# Nanobody variants against a Denitrovibrio PAS domain-containing protein

Target, a PAS domain-containing protein from Denitrovibrio: MDDVCGAMVQMDLDGRIISWNQSAENILGFKEEEVLGINGVQNIFVNNVGDEDMLDVAKTGEVYYSFESYVRNSNGEMQPVALVTSPISDEEGTVTGVTILISNILLI

Starting nanobody, numbered sequentially rather than by an antibody scheme: QVQLQESGGGLVQAGGSLRLSCAASGNSGVLLIMGWYRQAPGKEREFVAAIALNGQTKYADSVKGRFTISRDNAKNTVYLQMNSLKPEDTAVYYCASLLFPYWGQGTQVTVSS

The two are predicted to dock like this:
């Protein structure tokens, strides 16, 4: 078992989920079929604090690091996670979306 | 795939200092957040400190002001400077990658009174 896969979610710049891997299901509880096309910012990656919007940071081309963000899981609970967001760019270098890497490894 | 190897553990008197190192090898381009955890006998593994690629850090309350995490990205190495050590810091210390969850084998730190 040499291939460890981190939890990975991709969204477009409107916040619609375009990919959701098995590790994301294990951590947050949603199956991919339940979330594809749904607005992830409004339903899962809810900003409950005055921090910058991850989509706004991605539009600048920057990588965003968070040791403690709160995301909504399939039980409706706000779950602490570490996350990193990286912009997705098209062939012309224009940002079209964001990749979100997520960990529930406890930071307590 | 990444391999993590800790070093620098040992026996030290209370009030003393140690510096742990964690060398990463393999596909190290995915080491965006690295951390230290520790596990004392019979206890759950607990968070100690983390550092992001951009230098941001986070510490457990029990080690704030005494421990410092740092990284040398050119060497793919993360360090934990442990000062003012207490017997309750005695544990096996593990280096970890948080987002792509790899773990080292651990290094023993023993603090005698």
């Amino acid at each position: 078992m040499d291939d460890v896969c981190g939890a990975m979610v991709q969204m477009d710049l409107d916040g619609r989920i375009i990919s959701w891997n098995q590790s994301a299901e294990n951590i947050l509880g949603f199956k991919e079929e339940e979330v594809l096309g749904i607005n992830g910012v409004q339903n899962i990656f809810v900003n409950n604090v005055g921090d910058e919007d991850m989509l706004d940071v991605a539009k600048t081309g920057e990588v965003y690091y968070s040791f403690e963000s709160y995301v909504r899981n399939s039980n409706g609970e706000m779950q602490p996670v570490a996350l990193v967001t990286s912009p997705i760019s098209d062939e012309e270098g224009t940002v079209t979306g964001v990749t979100i890497l997520i960990s529930n490894i406890l930071l307590i | 795939q990444v391999q993590l190897q800790e070093s620098g553990g040992g026996l030290v008197q209370a009030g003393g200092s140690l510096r742990l190192s964690c060398a990463a090898s393999g596909n190290s381009g995915v080491l965006l957040i690295m951390g230290w955890y520790r596990q004392a006998p019979g206890k759950e593994r607990e968070f100690v400190a983390a550092i992001a690629l951009n230098g941001q850090t986070k510490y457990a309350d029990s080690v704030k002001g005494r421990f410092t995490i740092s990284r040398d990205n050119a060497k793919n190495t993360v360090y934990l400077q442990m000062n003012s050590l207490k017997p309750e810091d005695t544990a096996v210390y593990y280096c970890a990658s948080l987002l792509f969850p790899y773990w080292g084998q651990g290094t023993q730190v023993t603090v005698s009174s």

All structures and binding outcomes here were computed, and none was measured.

Variant 1. With K58N in CDR2 of the starting binder, predicted affinity fell sharply. Lys58 had lain against the target's Phe67 and Leu107 and formed a salt bridge with its Glu68. The variant could not be placed reliably on the target, possibly because asparagine lacks both lysine's reach and its charge.

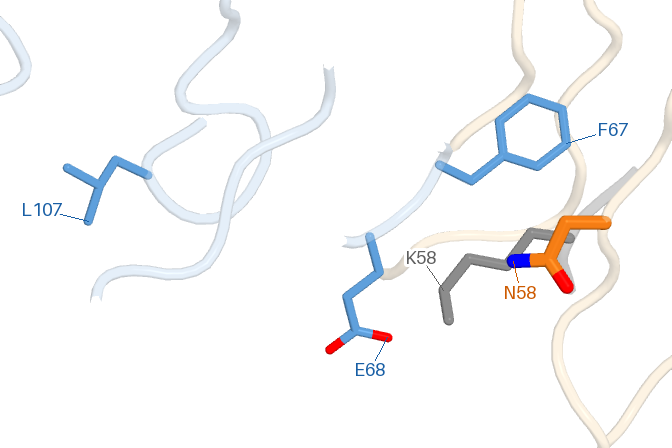
K58N beside target Phe67, Glu68 and Leu107, with the old side chain gray, the new one orange and target residues blue. Each close-up shows one of several predicted models, with close polar atoms joined by dashes; the text goes by what most predictions agree on, which may be fewer bonds.

Variant 2. G29E/I33M in CDR1 raised predicted affinity, and the variant became the running best. Binder position 29 made no lasting contact as either residue. Met33 kept isoleucine's contacts with target Phe67 and Val84 and added Tyr65 and Ser66, although binder Tyr37 lost a hydrogen bond to the target's Leu106 backbone. Methionine's longer, flexible chain may have helped, but neither replacement was tested alone.

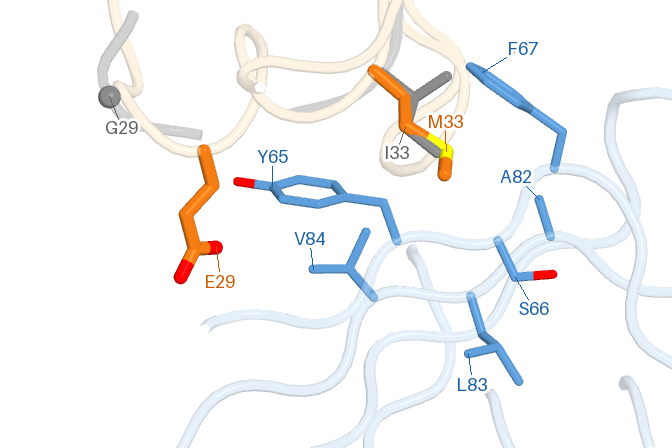
G29E/I33M, with target Tyr65, Ser66, Phe67 and Val84.

Variant 3. M33S was predicted to be severely damaging. Met33 had spanned target Tyr65, Ser66, Phe67 and Val84, and with serine no dependable binding arrangement emerged. A small polar side chain probably left this largely hydrophobic patch uncovered.

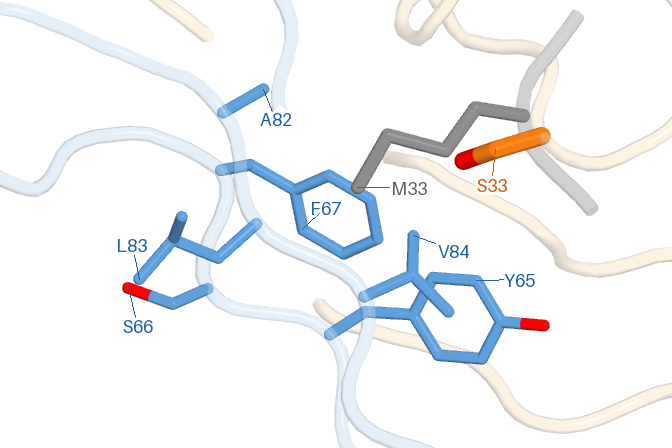
M33S, with target Tyr65, Ser66, Phe67 and Val84.

Variant 4. I51V in CDR2 left predicted affinity about level and was not kept. Both side chains only grazed target Phe67, so the missing methyl group probably mattered little to the interface.

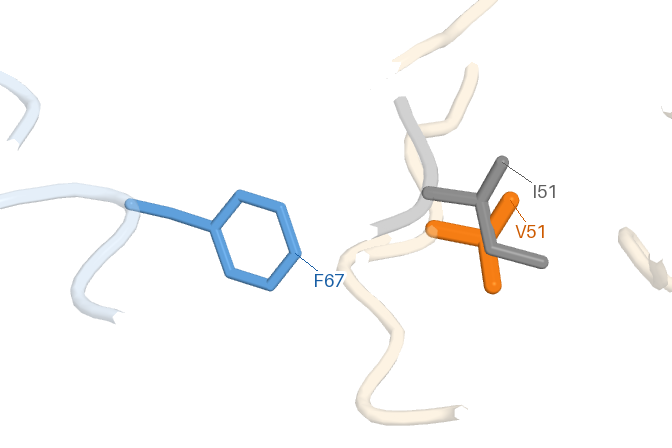
I51V, with target Phe67.

Variant 5. Q56M, also in CDR2, was predicted to be tolerated, without displacing the running best. Gln56 had rested on target Phe67 and hydrogen-bonded to the Tyr65 backbone. Methionine lay against both aromatic residues, perhaps trading the bond for nonpolar contact of similar value.

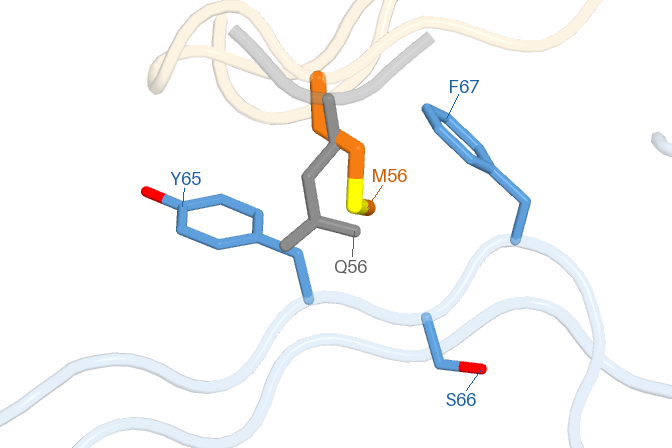
Q56M, with target Tyr65, Ser66 and Phe67.

Variant 6. L99N in CDR3 made little difference to predicted affinity and was set aside. Leu99 had touched the target's strand residues Val84 and Leu101, whereas asparagine kept only Leu101. New contacts elsewhere, including binder Met33 with target Ala82, may have compensated, though others were lost.

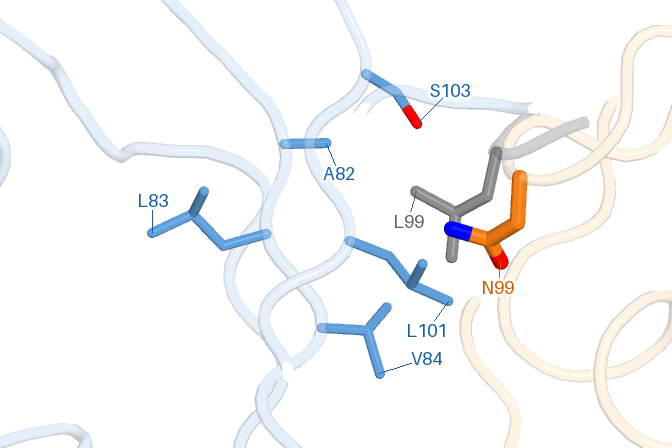
L99N, with target Ala82, Val84 and Leu101.

Variant 7. P101S in CDR3 was predicted to be advantageous and joined the running best. Proline had sat against target Val4, while serine merely brushed Ser103. Elsewhere, binder Tyr37 regained its hydrogen bond to the target's Leu106 backbone, and binder Phe47 and Lys58 met target Leu107. Removing proline's backbone constraint may have let the binder settle against that end of the target.

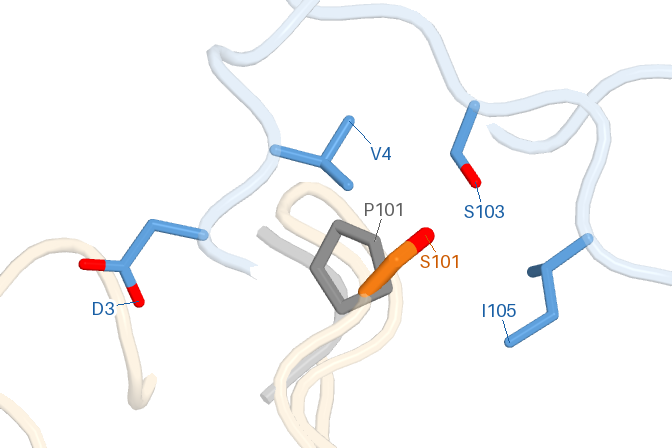
P101S, with target Val4, Ser103 and Ile105.

Variant 8. Predicted affinity fell with I51V/Q56E, which was dropped. Binder position 51 still grazed target Phe67, but Glu56 only skimmed Tyr65 and Phe67, where glutamine had rested firmly on Phe67. Binder Lys58 also lost contact with target Leu107. Since I51V had been tolerated in an earlier background, the likelier cause was a negative charge beside an aromatic patch and near target Glu68.

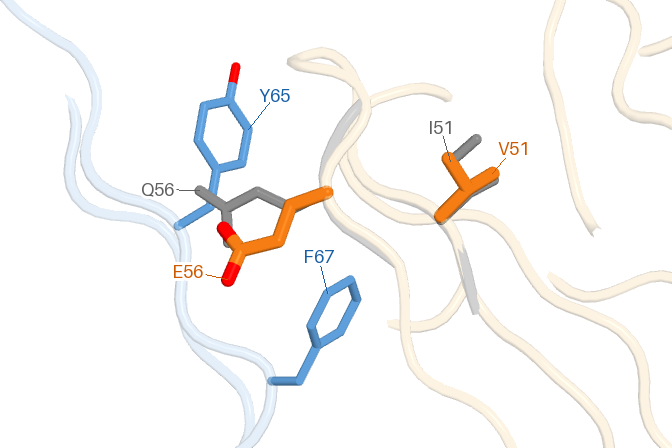
I51V/Q56E, with target Tyr65 and Phe67.

Variant 9. With L98I in CDR3, predicted affinity rose, giving a new running best. Isoleucine preserved leucine's backbone hydrogen bond to target Ser103 and its contact with Leu107, but gave up Ile105. Binder Leu99 gained target Leu83, while Met33 lost Tyr65, Ser66 and Val84. These contacts did not explain the gain. One possibility is that a beta-branched residue favored an extended backbone alongside the target strand.

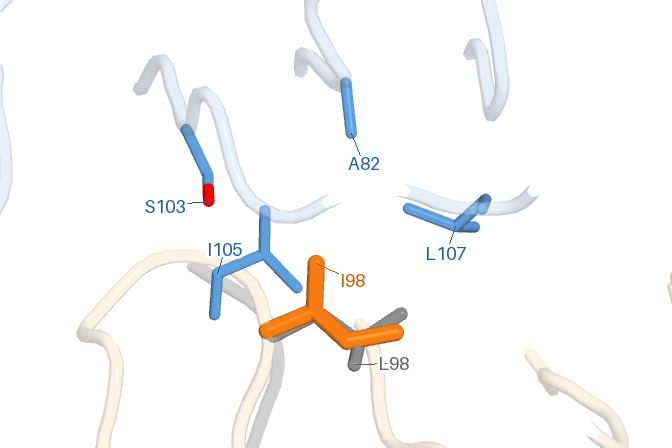
L98I, with target Ser103, Ile105 and Leu107.

Variant 10. L99Y brought a steep fall in predicted affinity and was discarded. Tyrosine retained leucine's contacts with target Leu83, Val84 and Leu101, added Ala82, Ile102 and Ser103, and hydrogen-bonded to the backbone of Leu83 and Val84. The wider contact did not account for the loss, though the bulky ring may have crowded the strands.

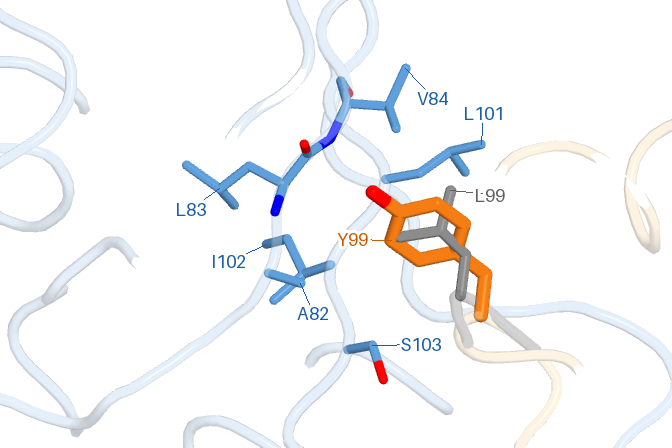
L99Y, with target Ala82, Leu83, Val84, Leu101, Ile102 and Ser103.

Variant 11. L32P/S101E was predicted to be damaging and was not retained. In CDR1, Pro32 kept leucine's faint contacts with target Tyr65 and Val84 but not Leu101. Binder Glu101 hydrogen-bonded to target Ser103, which serine had only brushed, while binder Phe100 lost target Gly6. Proline may have distorted CDR1, but the two effects could not be separated.

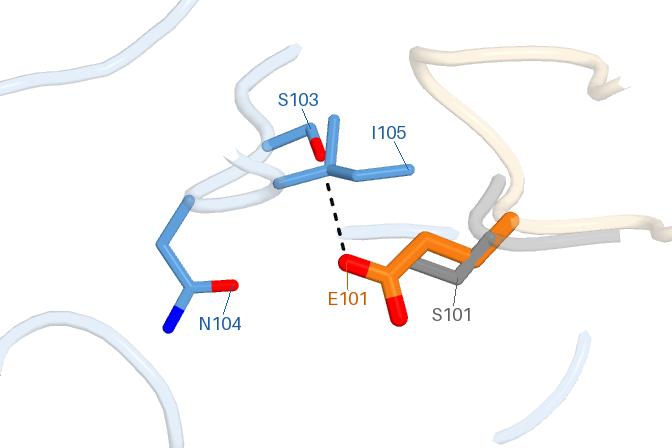
S101E, with target Ser103, Asn104 and Ile105.

Variant 12. Predicted affinity held steady with S28P, and the running best stood. Neither residue at this CDR1 position engaged the target consistently, which fit the lack of effect.

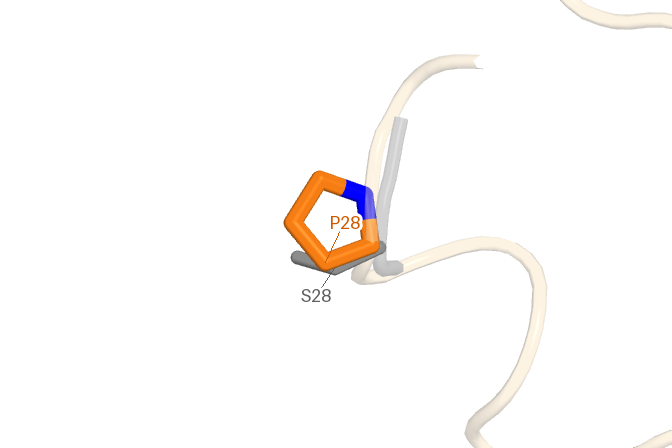
S28P, with no target residue near enough to be drawn.

Variant 13. M34L in CDR1 was predicted to be tolerated and was not adopted. Neither side chain made lasting target contact, and both probably pointed into the nanobody core. Binder Glu29, Leu32 and Met33 picked up target Leu101, Val84 and Tyr65, respectively, with no evident benefit.

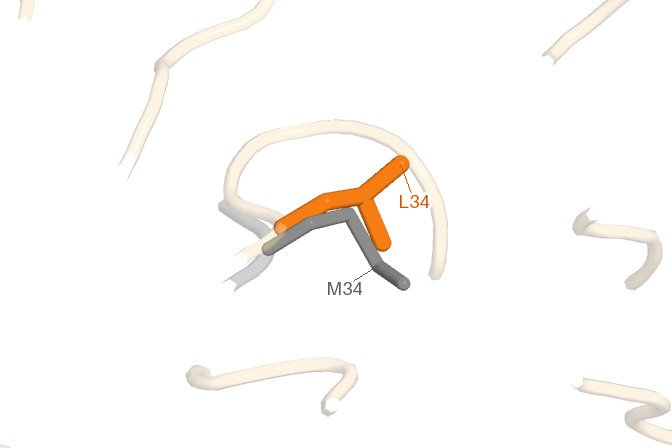
M34L, with no target residue within drawing range.

Variant 14. F100V in CDR3 left predicted affinity essentially unchanged, so Phe100 stayed. Its ring had covered target Val4, Gly6 and Leu101, while valine reached only Val4. Binder Glu29 gained contact with target Leu101. The ring's extra reach appeared dispensable.

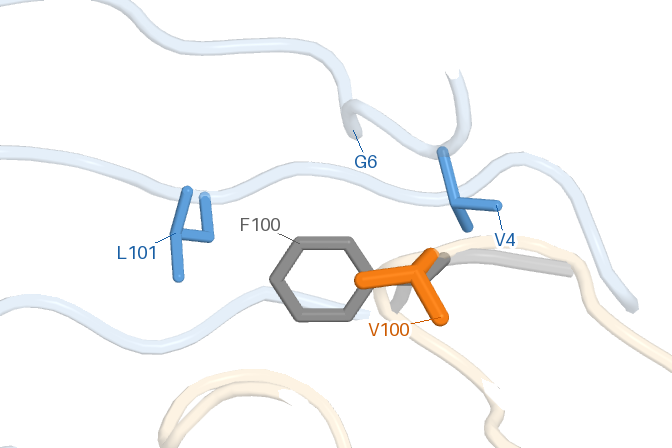
F100V, with target Val4, Gly6 and Leu101.

Variant 15. L32F was predicted to be neutral and was not carried forward. Phenylalanine turned leucine's glancing contacts with target Tyr65, Val84 and Leu101 into close packing. There seemed to be room for a ring here, but filling it brought no clear gain.

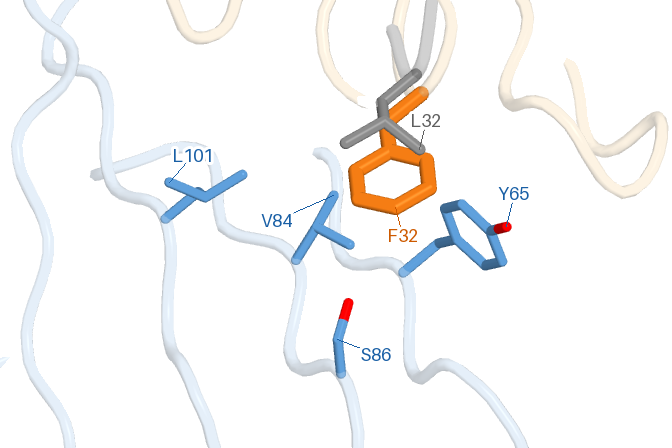
L32F, with target Tyr65, Val84 and Leu101.

Variant 16. S28P/S101D kept predicted affinity about the same, leaving the running best in place. Binder position 28 remained out of contact. Asp101 lay against target Ile105, which serine had touched only lightly along with Ser103. This suggested that negative charge at binder position 101 was not in itself the problem in variant 11.

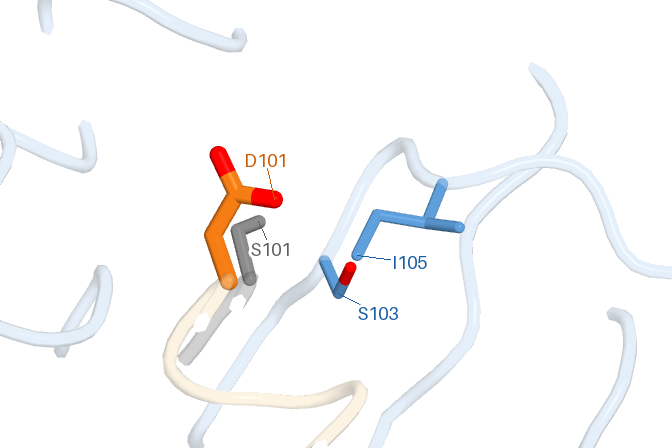
S101D, with target Ser103 and Ile105.

Variant 17. L99T lowered predicted affinity and was dropped. Threonine still met target Val84 and Leu101 but lost leucine's contact with Leu83, and added CDR1 contacts did not make up the difference. Because asparagine had been tolerated, albeit in an earlier background, threonine's shorter, beta-branched shape was a likelier cause than polarity alone.

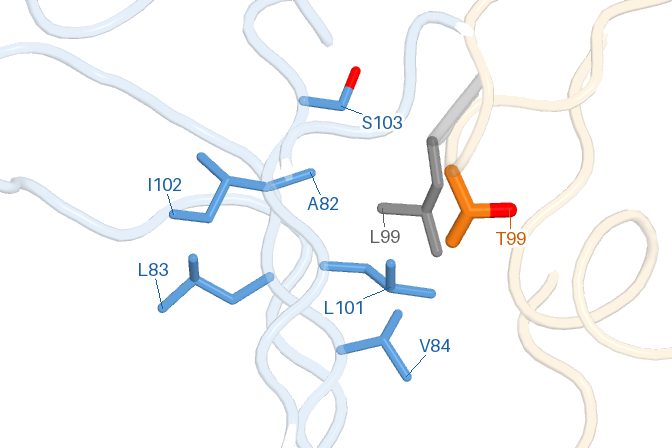
L99T, with target Leu83, Val84 and Leu101.

Variant 18. L53F/L99A was predicted to be damaging and was also left behind. In CDR2, Phe53 rested on target Tyr65 as leucine had. Ala99 lost target Leu83 and scarcely reached Val84 and Leu101. An underfilled site at binder position 99 was a plausible cause, but L53F was never tested separately.

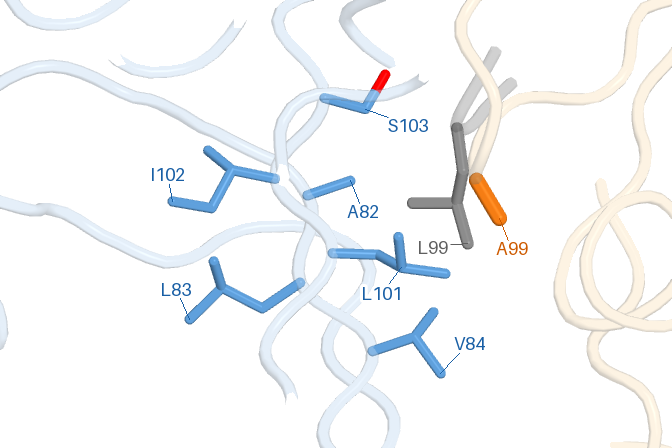
L99A, with target Leu83, Val84 and Leu101.

Variant 19. With K58Y/S101T, predicted affinity fell, and the running best was retained. Tyr58 kept contact with target Phe67, but a hydrogen bond replaced lysine's salt bridge to Glu68, and both the packing and the backbone hydrogen bond with Leu107 disappeared. Binder Thr101 brushed target Ser103 much as serine had, while binder Tyr37 lost its bond to the target's Leu106 backbone. Losing lysine was the likelier cause, in line with variant 1, though this pair did not isolate it.

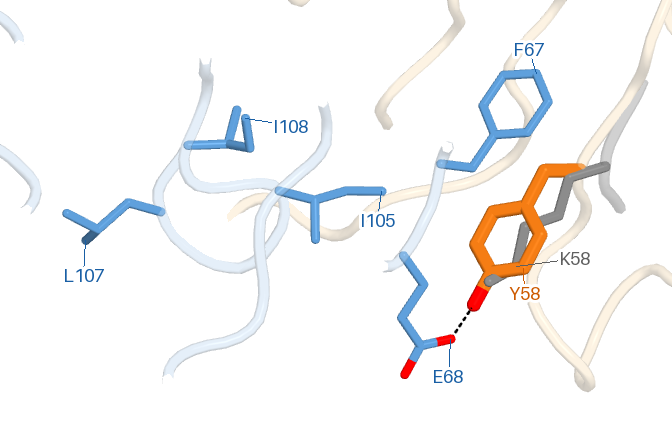
K58Y, with target Phe67, Glu68 and Leu107.

The overall best was variant 9, carrying G29E/I33M/L98I/P101S, with a confidently modelled interface and predicted affinity far above that of the start.

Final nanobody: QVQLQESGGGLVQAGGSLRLSCAASGNSEVLLMMGWYRQAPGKEREFVAAIALNGQTKYADSVKGRFTISRDNAKNTVYLQMNSLKPEDTAVYYCASILFSYWGQGTQVTVSS

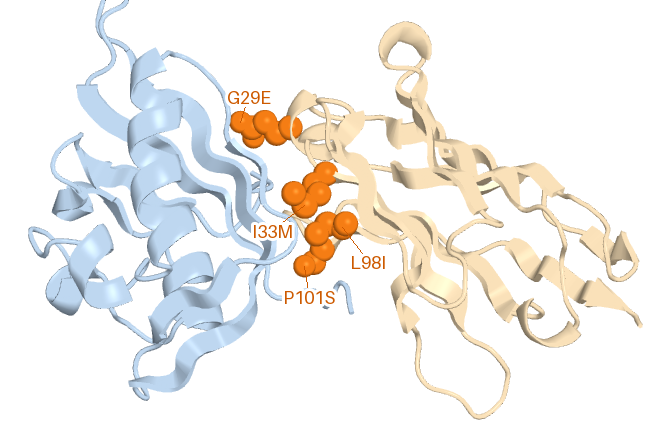
The final complex, with the target pale blue, the binder pale orange and side chains that differ from the start as orange spheres.

The predictions favored a binder that covered the target's hydrophobic surfaces and secured them with polar contacts. Target Tyr65 and Phe67 were covered by binder Met33 and CDR2 residues Ala52, Leu53, Asn54 and Gln56, with Ala50 alongside. Position 33 appeared to need a sizeable hydrophobic side chain, and position 56 accepted uncharged glutamine or methionine. Position 58 favored lysine, long and positive enough to pair with target Glu68 while reaching Phe67 and Leu107.

In CDR3, the predictions favored isoleucine at 98, with its backbone bonded to target Ser103, and a medium side chain such as leucine at 99, against target Leu83, Val84 and Leu101. A small polar residue suited binder position 101 better than proline. Framework Tyr37, Phe47 and Trp103 covered target Ile105 to Leu107 but were never varied.

The predictions argued against Asn58, Ser33, Tyr99 and Thr99 in the binder and, less certainly because they came in paired replacements, against Glu56, Tyr58, Ala99 and Pro32. Extra contacts alone were a poor guide to predicted affinity.